# Nanobody mutations at the surface of a Methylobacterium cupin protein

The target is a cupin domain-containing protein from Methylobacterium, and the sequence may represent one domain of it. The binding site combines strand residues with neighbouring loops, including a stretch near the C-terminus.

Target sequence: MDGYETLQVVVDLEPNFVLGWHTHPGTEAGYTVGGGGELRAKGKEAQMLKPGSSWVTAAETPHMLQNGSEATKLFVTFTVQKGKPLSSPAPAPT

Starting nanobody (VHH): QVQLQESGGGLVQSGGSLRLSCAASRNISSFYSVGWYRQAPGNQRELVASINMYGKKKYVDSVKGRFTISRDIAENTVYLQMNSLNPEDTAVYYCKGVLLYGSIEEDYWGKGTQVTVSS

Backbone model:
Amino acid sequence: MDGYETLQVVVDLEPNFVLGWHTHPGTEAGYTVGGGGELRAKGKEAQMLKPGSSWVTAAETPHMLQNGSEATKLFVTFTVQKGKPLSSPAPAPT
Amino acid sequence: QVQLQESGGGLVQSGGSLRLSCAASRNISSFYSVGWYRQAPGNQRELVASINMYGKKKYVDSVKGRFTISRDIAENTVYLQMNSLNPEDTAVYYCKGVLLYGSIEEDYWGKGTQVTVSS
């Protein structure tokens, strides 16, 4: 895709960590390696992640993650526009 | 435009404590990571501690158990609590913010704050 780059990130979350509402300038696709939590995205029902769960969040869609009581490991692939910040804070959807 | 401003440095006796602050001109949750580096005379700048947007913390071995990095999104500030200081910790401490633009990493540095630990 012209103007886009793919990044892969291993994400480690401490128990109870809250990743607040934010957006990406492209698609986020993830896989839960271990642990789990609640993923919320604008326009979607909350999704409870557990080992083996996958998800996709469309470009510029506000989303957040409330980690559960265990440490969580995610494998996340971003396909995002070059020249834009990977992450931007967003207000919680109304 | 990204600006980072360190404060909290100073002169302290061995065994003492200091808390460094790094105030950002933009929302600190937009950084992929924020960290503290230090440079003593004659040495290269080295990582001391960092915290990424997912809350993952990293420390250089020589400060583990003594230093704690944290952030306060509401205050737009990253802190370095430094306990049990010794003379080897004497250095200029720099705040570094990292923004990712796709695969390109852009680093933003503060001006530094001097920490001097007397024996």

All structures and binding outcomes here are computed predictions, with no experimental measurements behind them. Numbering is sequential along each chain and follows no antibody scheme. Each trial mutates the binder and is compared with the incumbent, the best design so far.

## CDR3 and CDR1 at the target's terminal segments

Trial 1 mutates glycine 102 to tryptophan in CDR3, and predicted binding is much weaker. The glycine lies lightly against target Glu5, Leu7, Val80, Gln81 and Lys84, whereas the variant cannot be placed reliably. The space probably cannot accommodate an indole ring.

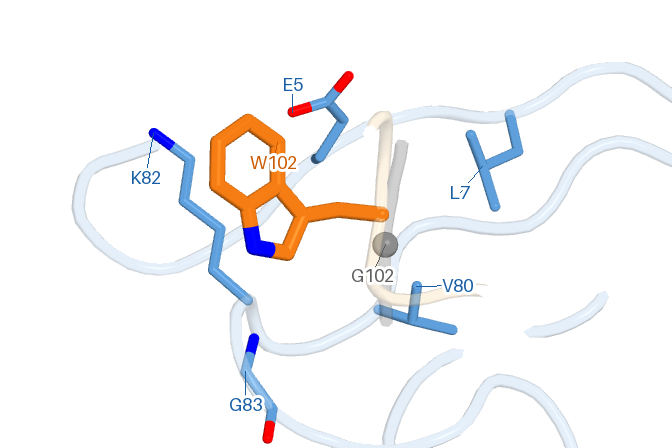
Glycine 102 to tryptophan near target Glu5, Leu7 and Val80, with the old side chain gray, the new one orange and target residues blue. Only one of the repeated predictions is pictured each time, with dashes for its possible hydrogen bonds; the discussion ignores those that don't recur across predictions.

Trial 2 changes leucine 100 to glutamate, giving a design far less likely to bind, by the model. The leucine rests against target Leu86, and their backbones share a hydrogen bond. With glutamate, no dependable binding mode emerges, plausibly because a charge replaces the hydrophobic contact that supports this pairing.

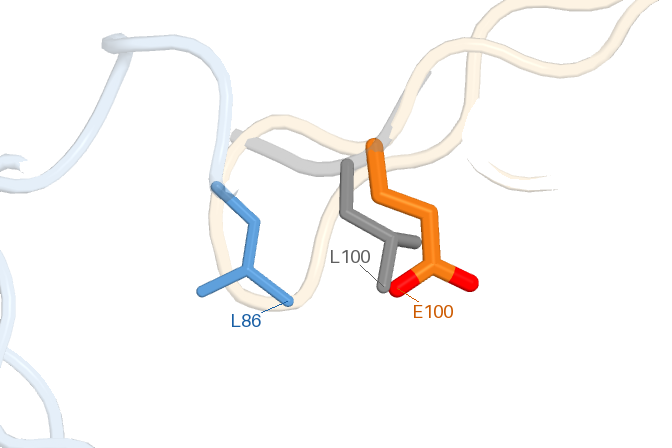
Leucine 100 to glutamate beside target Leu86.

Trial 3 combines serine 30 to tyrosine in CDR1 with serine 103 to arginine in CDR3. Predicted binding is stronger, and both are carried forward. Ser30 meets only target Pro89, while the tyrosine also covers Pro85 and Ser88, and binder Ser29 gains contact with Pro89. Arg103 keeps the backbone hydrogen bond to target Glu5, trades serine's side-chain bond for packing there, and hydrogen-bonds to the Thr6 backbone. Either mutation could account for the gain.

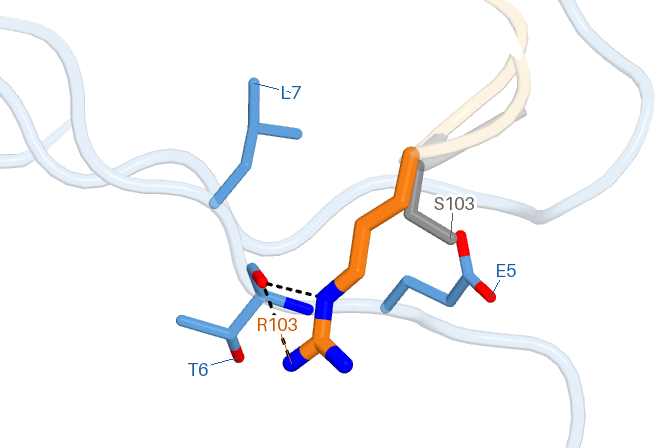
Serine 103 to arginine with target Glu5, Thr6 and Leu7.

## CDR2 at the hydrophobic patch

Trial 4 replaces tyrosine 54 with aspartate, and the result is far inferior by the score. The tyrosine lies against target Val11, Leu13 and Leu19, but the variant has no reliable placement. A short, charged side chain is likely a poor partner for these nonpolar residues.

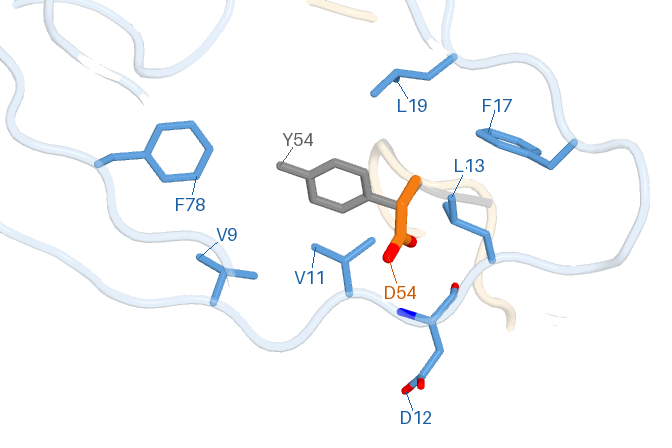
Tyrosine 54 to aspartate, laid onto the earlier design's pose, near target Val11, Leu13 and Leu19.

In trial 5, tyrosine 54 to phenylalanine makes predicted binding weaker. The ring retains target Val11 and Leu19 but loses Leu13. Only the hydroxyl is removed, suggesting that its extra reach or its effect on ring position matters.

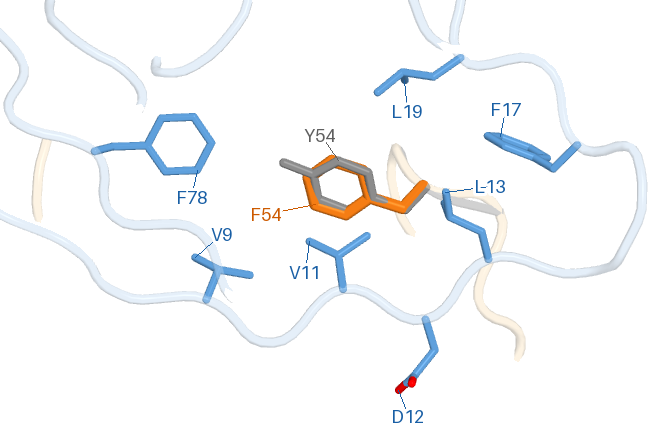
Tyrosine 54 to phenylalanine near target Val11, Leu13 and Leu19.

## The C-terminal loop and the strand face

Trial 6 mutates tyrosine 101 to arginine in CDR3. The design is more likely to bind, by the model, and becomes the incumbent. Arginine preserves the tyrosine's contacts with target Gly83, Lys84 and Pro85 and adds a hydrogen bond to the Gly83 backbone. Binder Leu99 also comes against Pro85. A long side chain ending in hydrogen-bond donors appears to suit this exposed loop backbone.

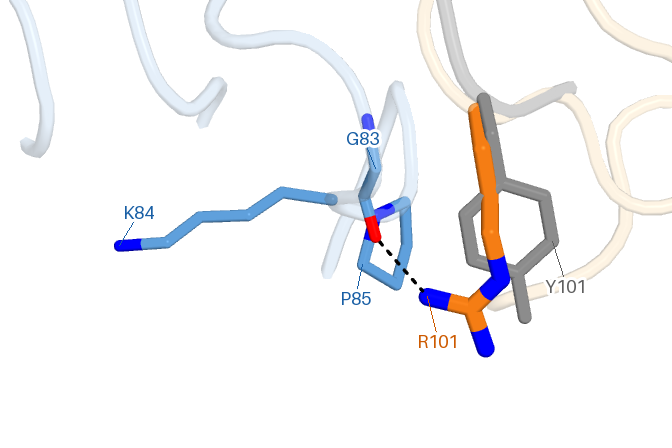
Tyrosine 101 to arginine along target Gly83, Lys84 and Pro85.

Trial 7 pairs tyrosine 30 to aspartate with tyrosine 54 to phenylalanine, and predicted binding is much weaker. Asp30 leaves target Pro85 and only grazes Ser87, Ser88 and Pro89, while Phe54 again loses Leu13. The decline exceeds that from Phe54 alone, which points toward the aspartate without isolating it.

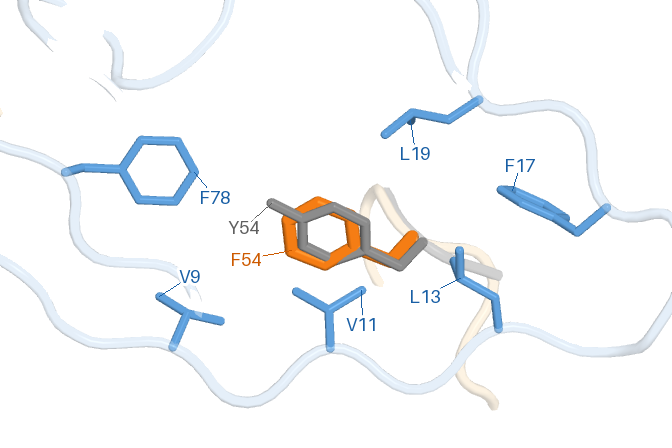
Tyrosine 54 to phenylalanine with target Val11, Leu13, Phe17 and Leu19.

With glycine 102 to leucine, trial 8 is far inferior by the score. Glycine's glancing contacts, around target Leu7, Val80 and Gly83 among others, give way to an uncertain binding mode. As with tryptophan, the likely cause is crowding or the loss of a backbone shape that glycine allows.

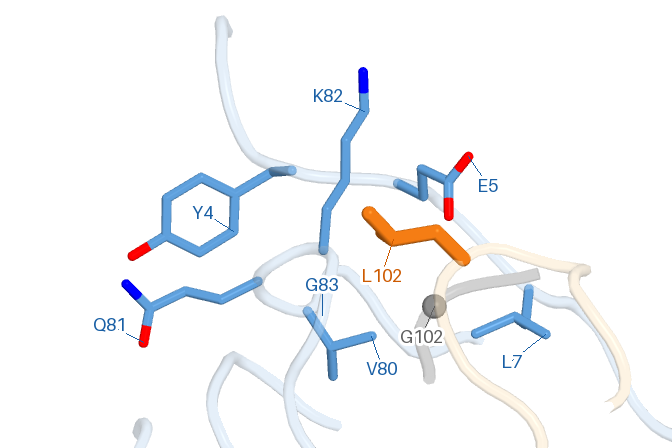
Glycine 102 to leucine, laid onto the earlier design's pose, near target Leu7, Val80 and Gln81.

Trial 9 shortens leucine 99 to valine in CDR3, leaving predicted binding essentially unchanged. Both side chains touch target Pro85, so a smaller hydrophobic group seems sufficient. The incumbent keeps its leucine.

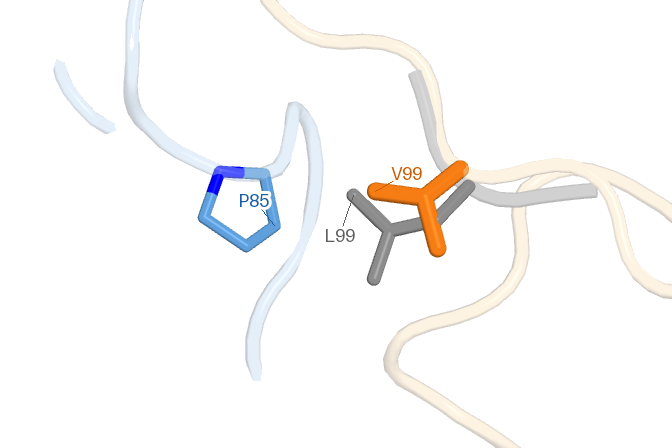
Leucine 99 to valine beside target Pro85.

Trial 10 changes lysine 56 to tryptophan in CDR2, and the design is much less likely to bind, by the model. The lysine forms a salt bridge with target Asp12. Tryptophan still touches that residue but cannot balance its charge, which probably explains the loss.

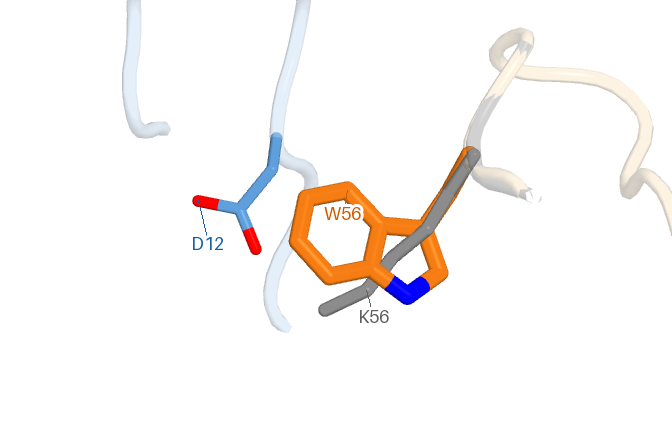
Lysine 56 to tryptophan beside target Asp12.

Methionine 53 to leucine, in trial 11, gives weaker predicted binding. This CDR2 methionine sits against target Ser87, whereas leucine only brushes Phe17, Leu19 and Ser87. The shorter, branched side chain may lack the reach to settle here.

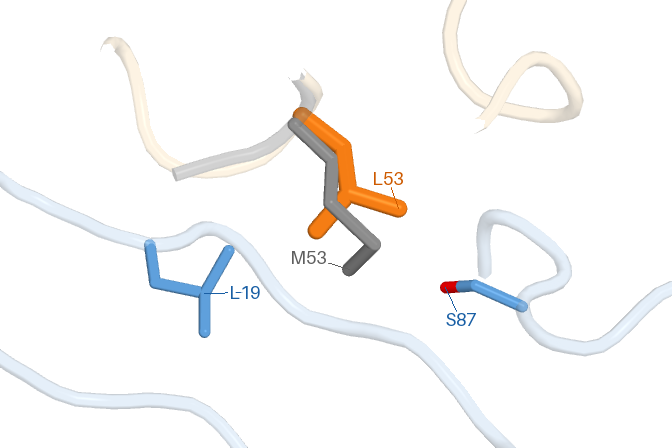
Methionine 53 to leucine near target Leu19 and Ser87.

## Side chains facing the proline and serine stretch

Trial 12 mutates tyrosine 30 to asparagine and is inferior by the score. The ring's packing against target Pro85, Ser88 and Pro89 is exchanged for hydrogen bonds to Ser88 and the Ser87 backbone. These bonds, which compete with water, apparently do not make up for the lost surface.

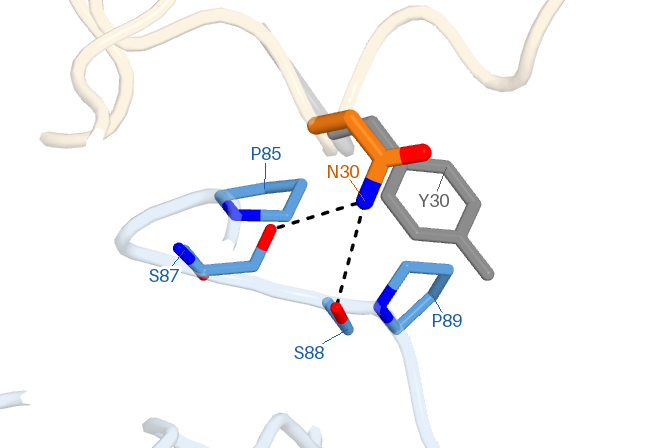
Tyrosine 30 to asparagine with target Pro85, Ser87, Ser88 and Pro89.

In trial 13, tyrosine 30 to aspartate alone makes predicted binding much weaker. The aspartate merely skims target Ser87, Ser88 and Pro89, with neither tyrosine's packing nor asparagine's hydrogen bonds. An unpaired negative charge may add to the cost. This mutation is enough to produce a large decline like that of trial 7.

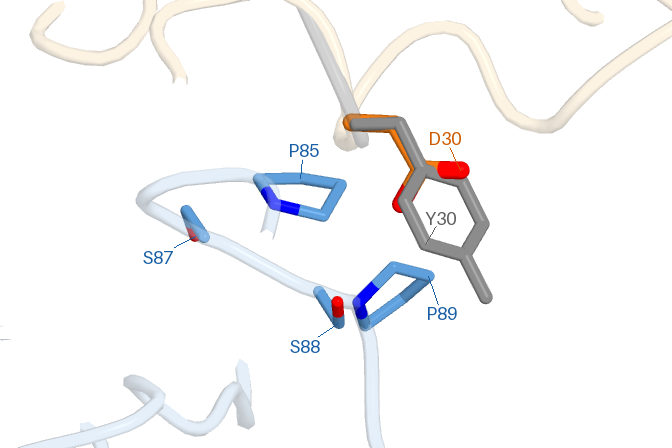
Tyrosine 30 to aspartate with target Pro85, Ser87, Ser88 and Pro89.

Trial 14 changes leucine 99 to threonine, giving a design far less likely to bind, by the model. The contact with target Pro85 disappears, although binder Arg103 gains a salt bridge with target Glu5. Threonine is close in size to the tolerated valine, so polarity is the likelier problem.

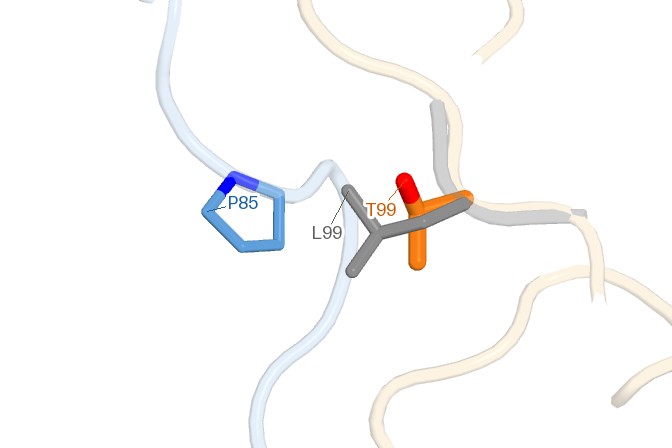
Leucine 99 to threonine near target Pro85.

Trial 15, methionine 53 to phenylalanine, is about level by the score, and methionine stays. The ring keeps target Ser87 and adds Leu19 and His22. This fits a need for reach, though the contacts do not explain why the added surface brings no gain.

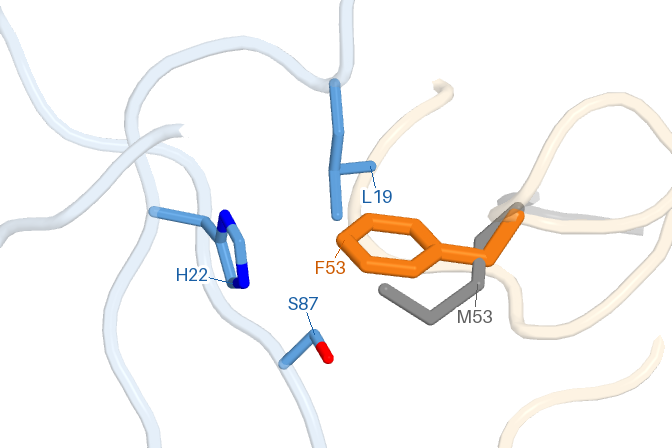
Methionine 53 to phenylalanine with target Leu19, His22 and Ser87.

## CDR3 and the neighbouring loops

Trial 16 mutates isoleucine 104 to arginine in CDR3. Predicted binding is stronger, and the mutation is carried forward. Isoleucine has no persistent contact with the target, arginine only grazes Glu5, and binder Arg101 loses its contact with target Pro85. These contacts explain little, although longer-range attraction to the glutamate is possible.

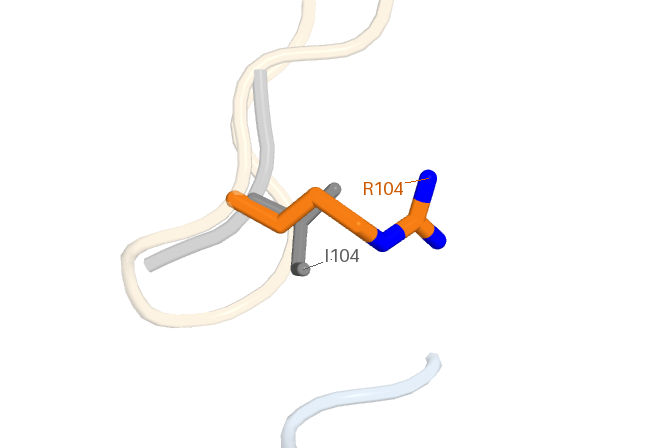
Isoleucine 104 to arginine, with no target residue close enough to be drawn.

Trial 17 combines glycine 55 to tyrosine in CDR2 with leucine 99 to asparagine, and is far inferior by the score. In the incumbent, Gly55 lightly meets target Phe17 and Leu99 rests against Pro85, but the variant finds no reliable position. Bulk at 55 and polarity at 99 are both plausible causes, and the trial cannot separate them.

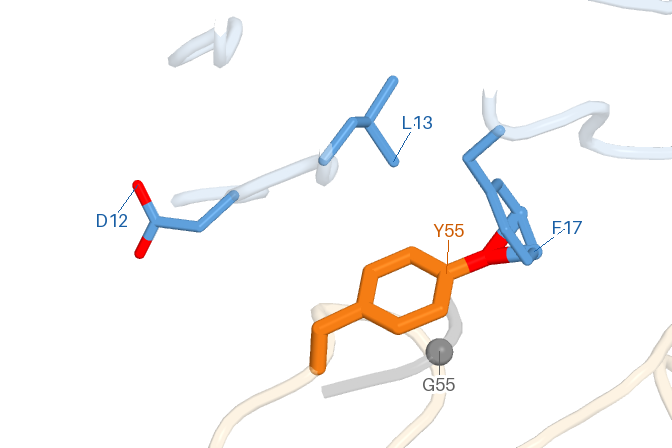
Glycine 55 to tyrosine near target Asp12, Leu13 and Phe17.

Trial 18 makes two reversions, tyrosine 30 to serine and arginine 101 to tyrosine. Predicted binding is about the same, and the incumbent stands. Ser30 only brushes target Ser87, Ser88 and Pro89, while Tyr101 regains Pro85 but lacks the hydrogen bond to Gly83. Binder Ser29 and Leu99 lose their contacts with target Pro89 and Pro85, respectively. The contacts do not explain the tie, but Tyr30 and Arg101 appear dispensable as a pair when Arg103 and Arg104 are present.

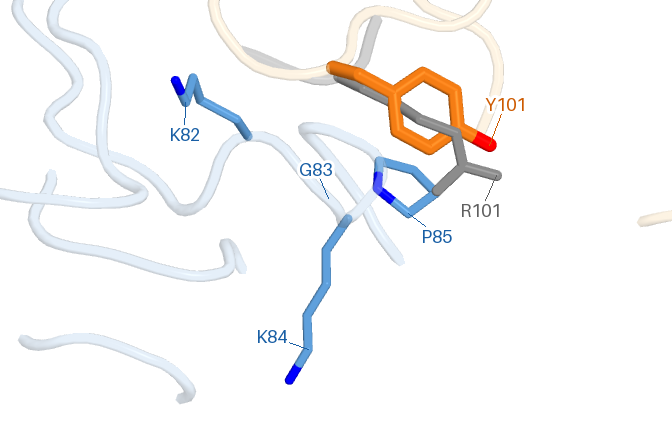
Arginine 101 to tyrosine along target Lys82, Gly83, Lys84 and Pro85.

## The overall interface

The best design comes from trial 16 and differs from the start by Tyr30, Arg101, Arg103 and Arg104. Its predicted binding is much stronger than that of the starting nanobody, and its interface is modelled with confidence.

Final sequence: QVQLQESGGGLVQSGGSLRLSCAASRNISYFYSVGWYRQAPGNQRELVASINMYGKKKYVDSVKGRFTISRDIAENTVYLQMNSLNPEDTAVYYCKGVLLRGRREEDYWGKGTQVTVSS

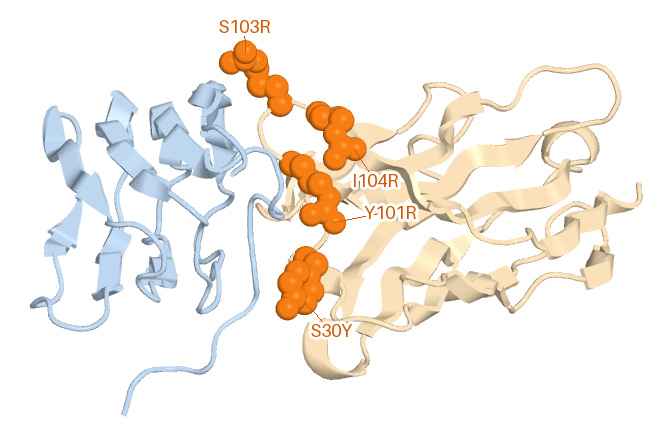
The whole final complex, with the target pale blue, the binder pale orange and side chains that differ from the start as orange spheres.

## What the predictions favor

In CDR2, the predictions favor tyrosine at binder position 54 against target Val11, Leu13 and Leu19, and lysine at 56 to pair with target Asp12. Position 53 suits methionine or phenylalanine, both of which reach target Ser87.

In CDR3, they favor leucine or valine at 99 beside target Pro85, leucine at 100 against target Leu86, and glycine at 102. Arginine is favored at 103, where it forms a salt bridge with target Glu5 in the final model, though it is never tested alone. Arginine also helps at 104, with little direct contact. Arginine at 101 and, in CDR1, tyrosine at 30 complement the target's C-terminal loop, but the original tyrosine and serine together do about as well.

The predictions argue most strongly against bulk at 102, a polar side chain at 99, loss of the positive charge at 56, and acidic residues at 30, 54 or 100. Asparagine at 30, leucine at 53 and phenylalanine at 54 are also disfavored, though less severely.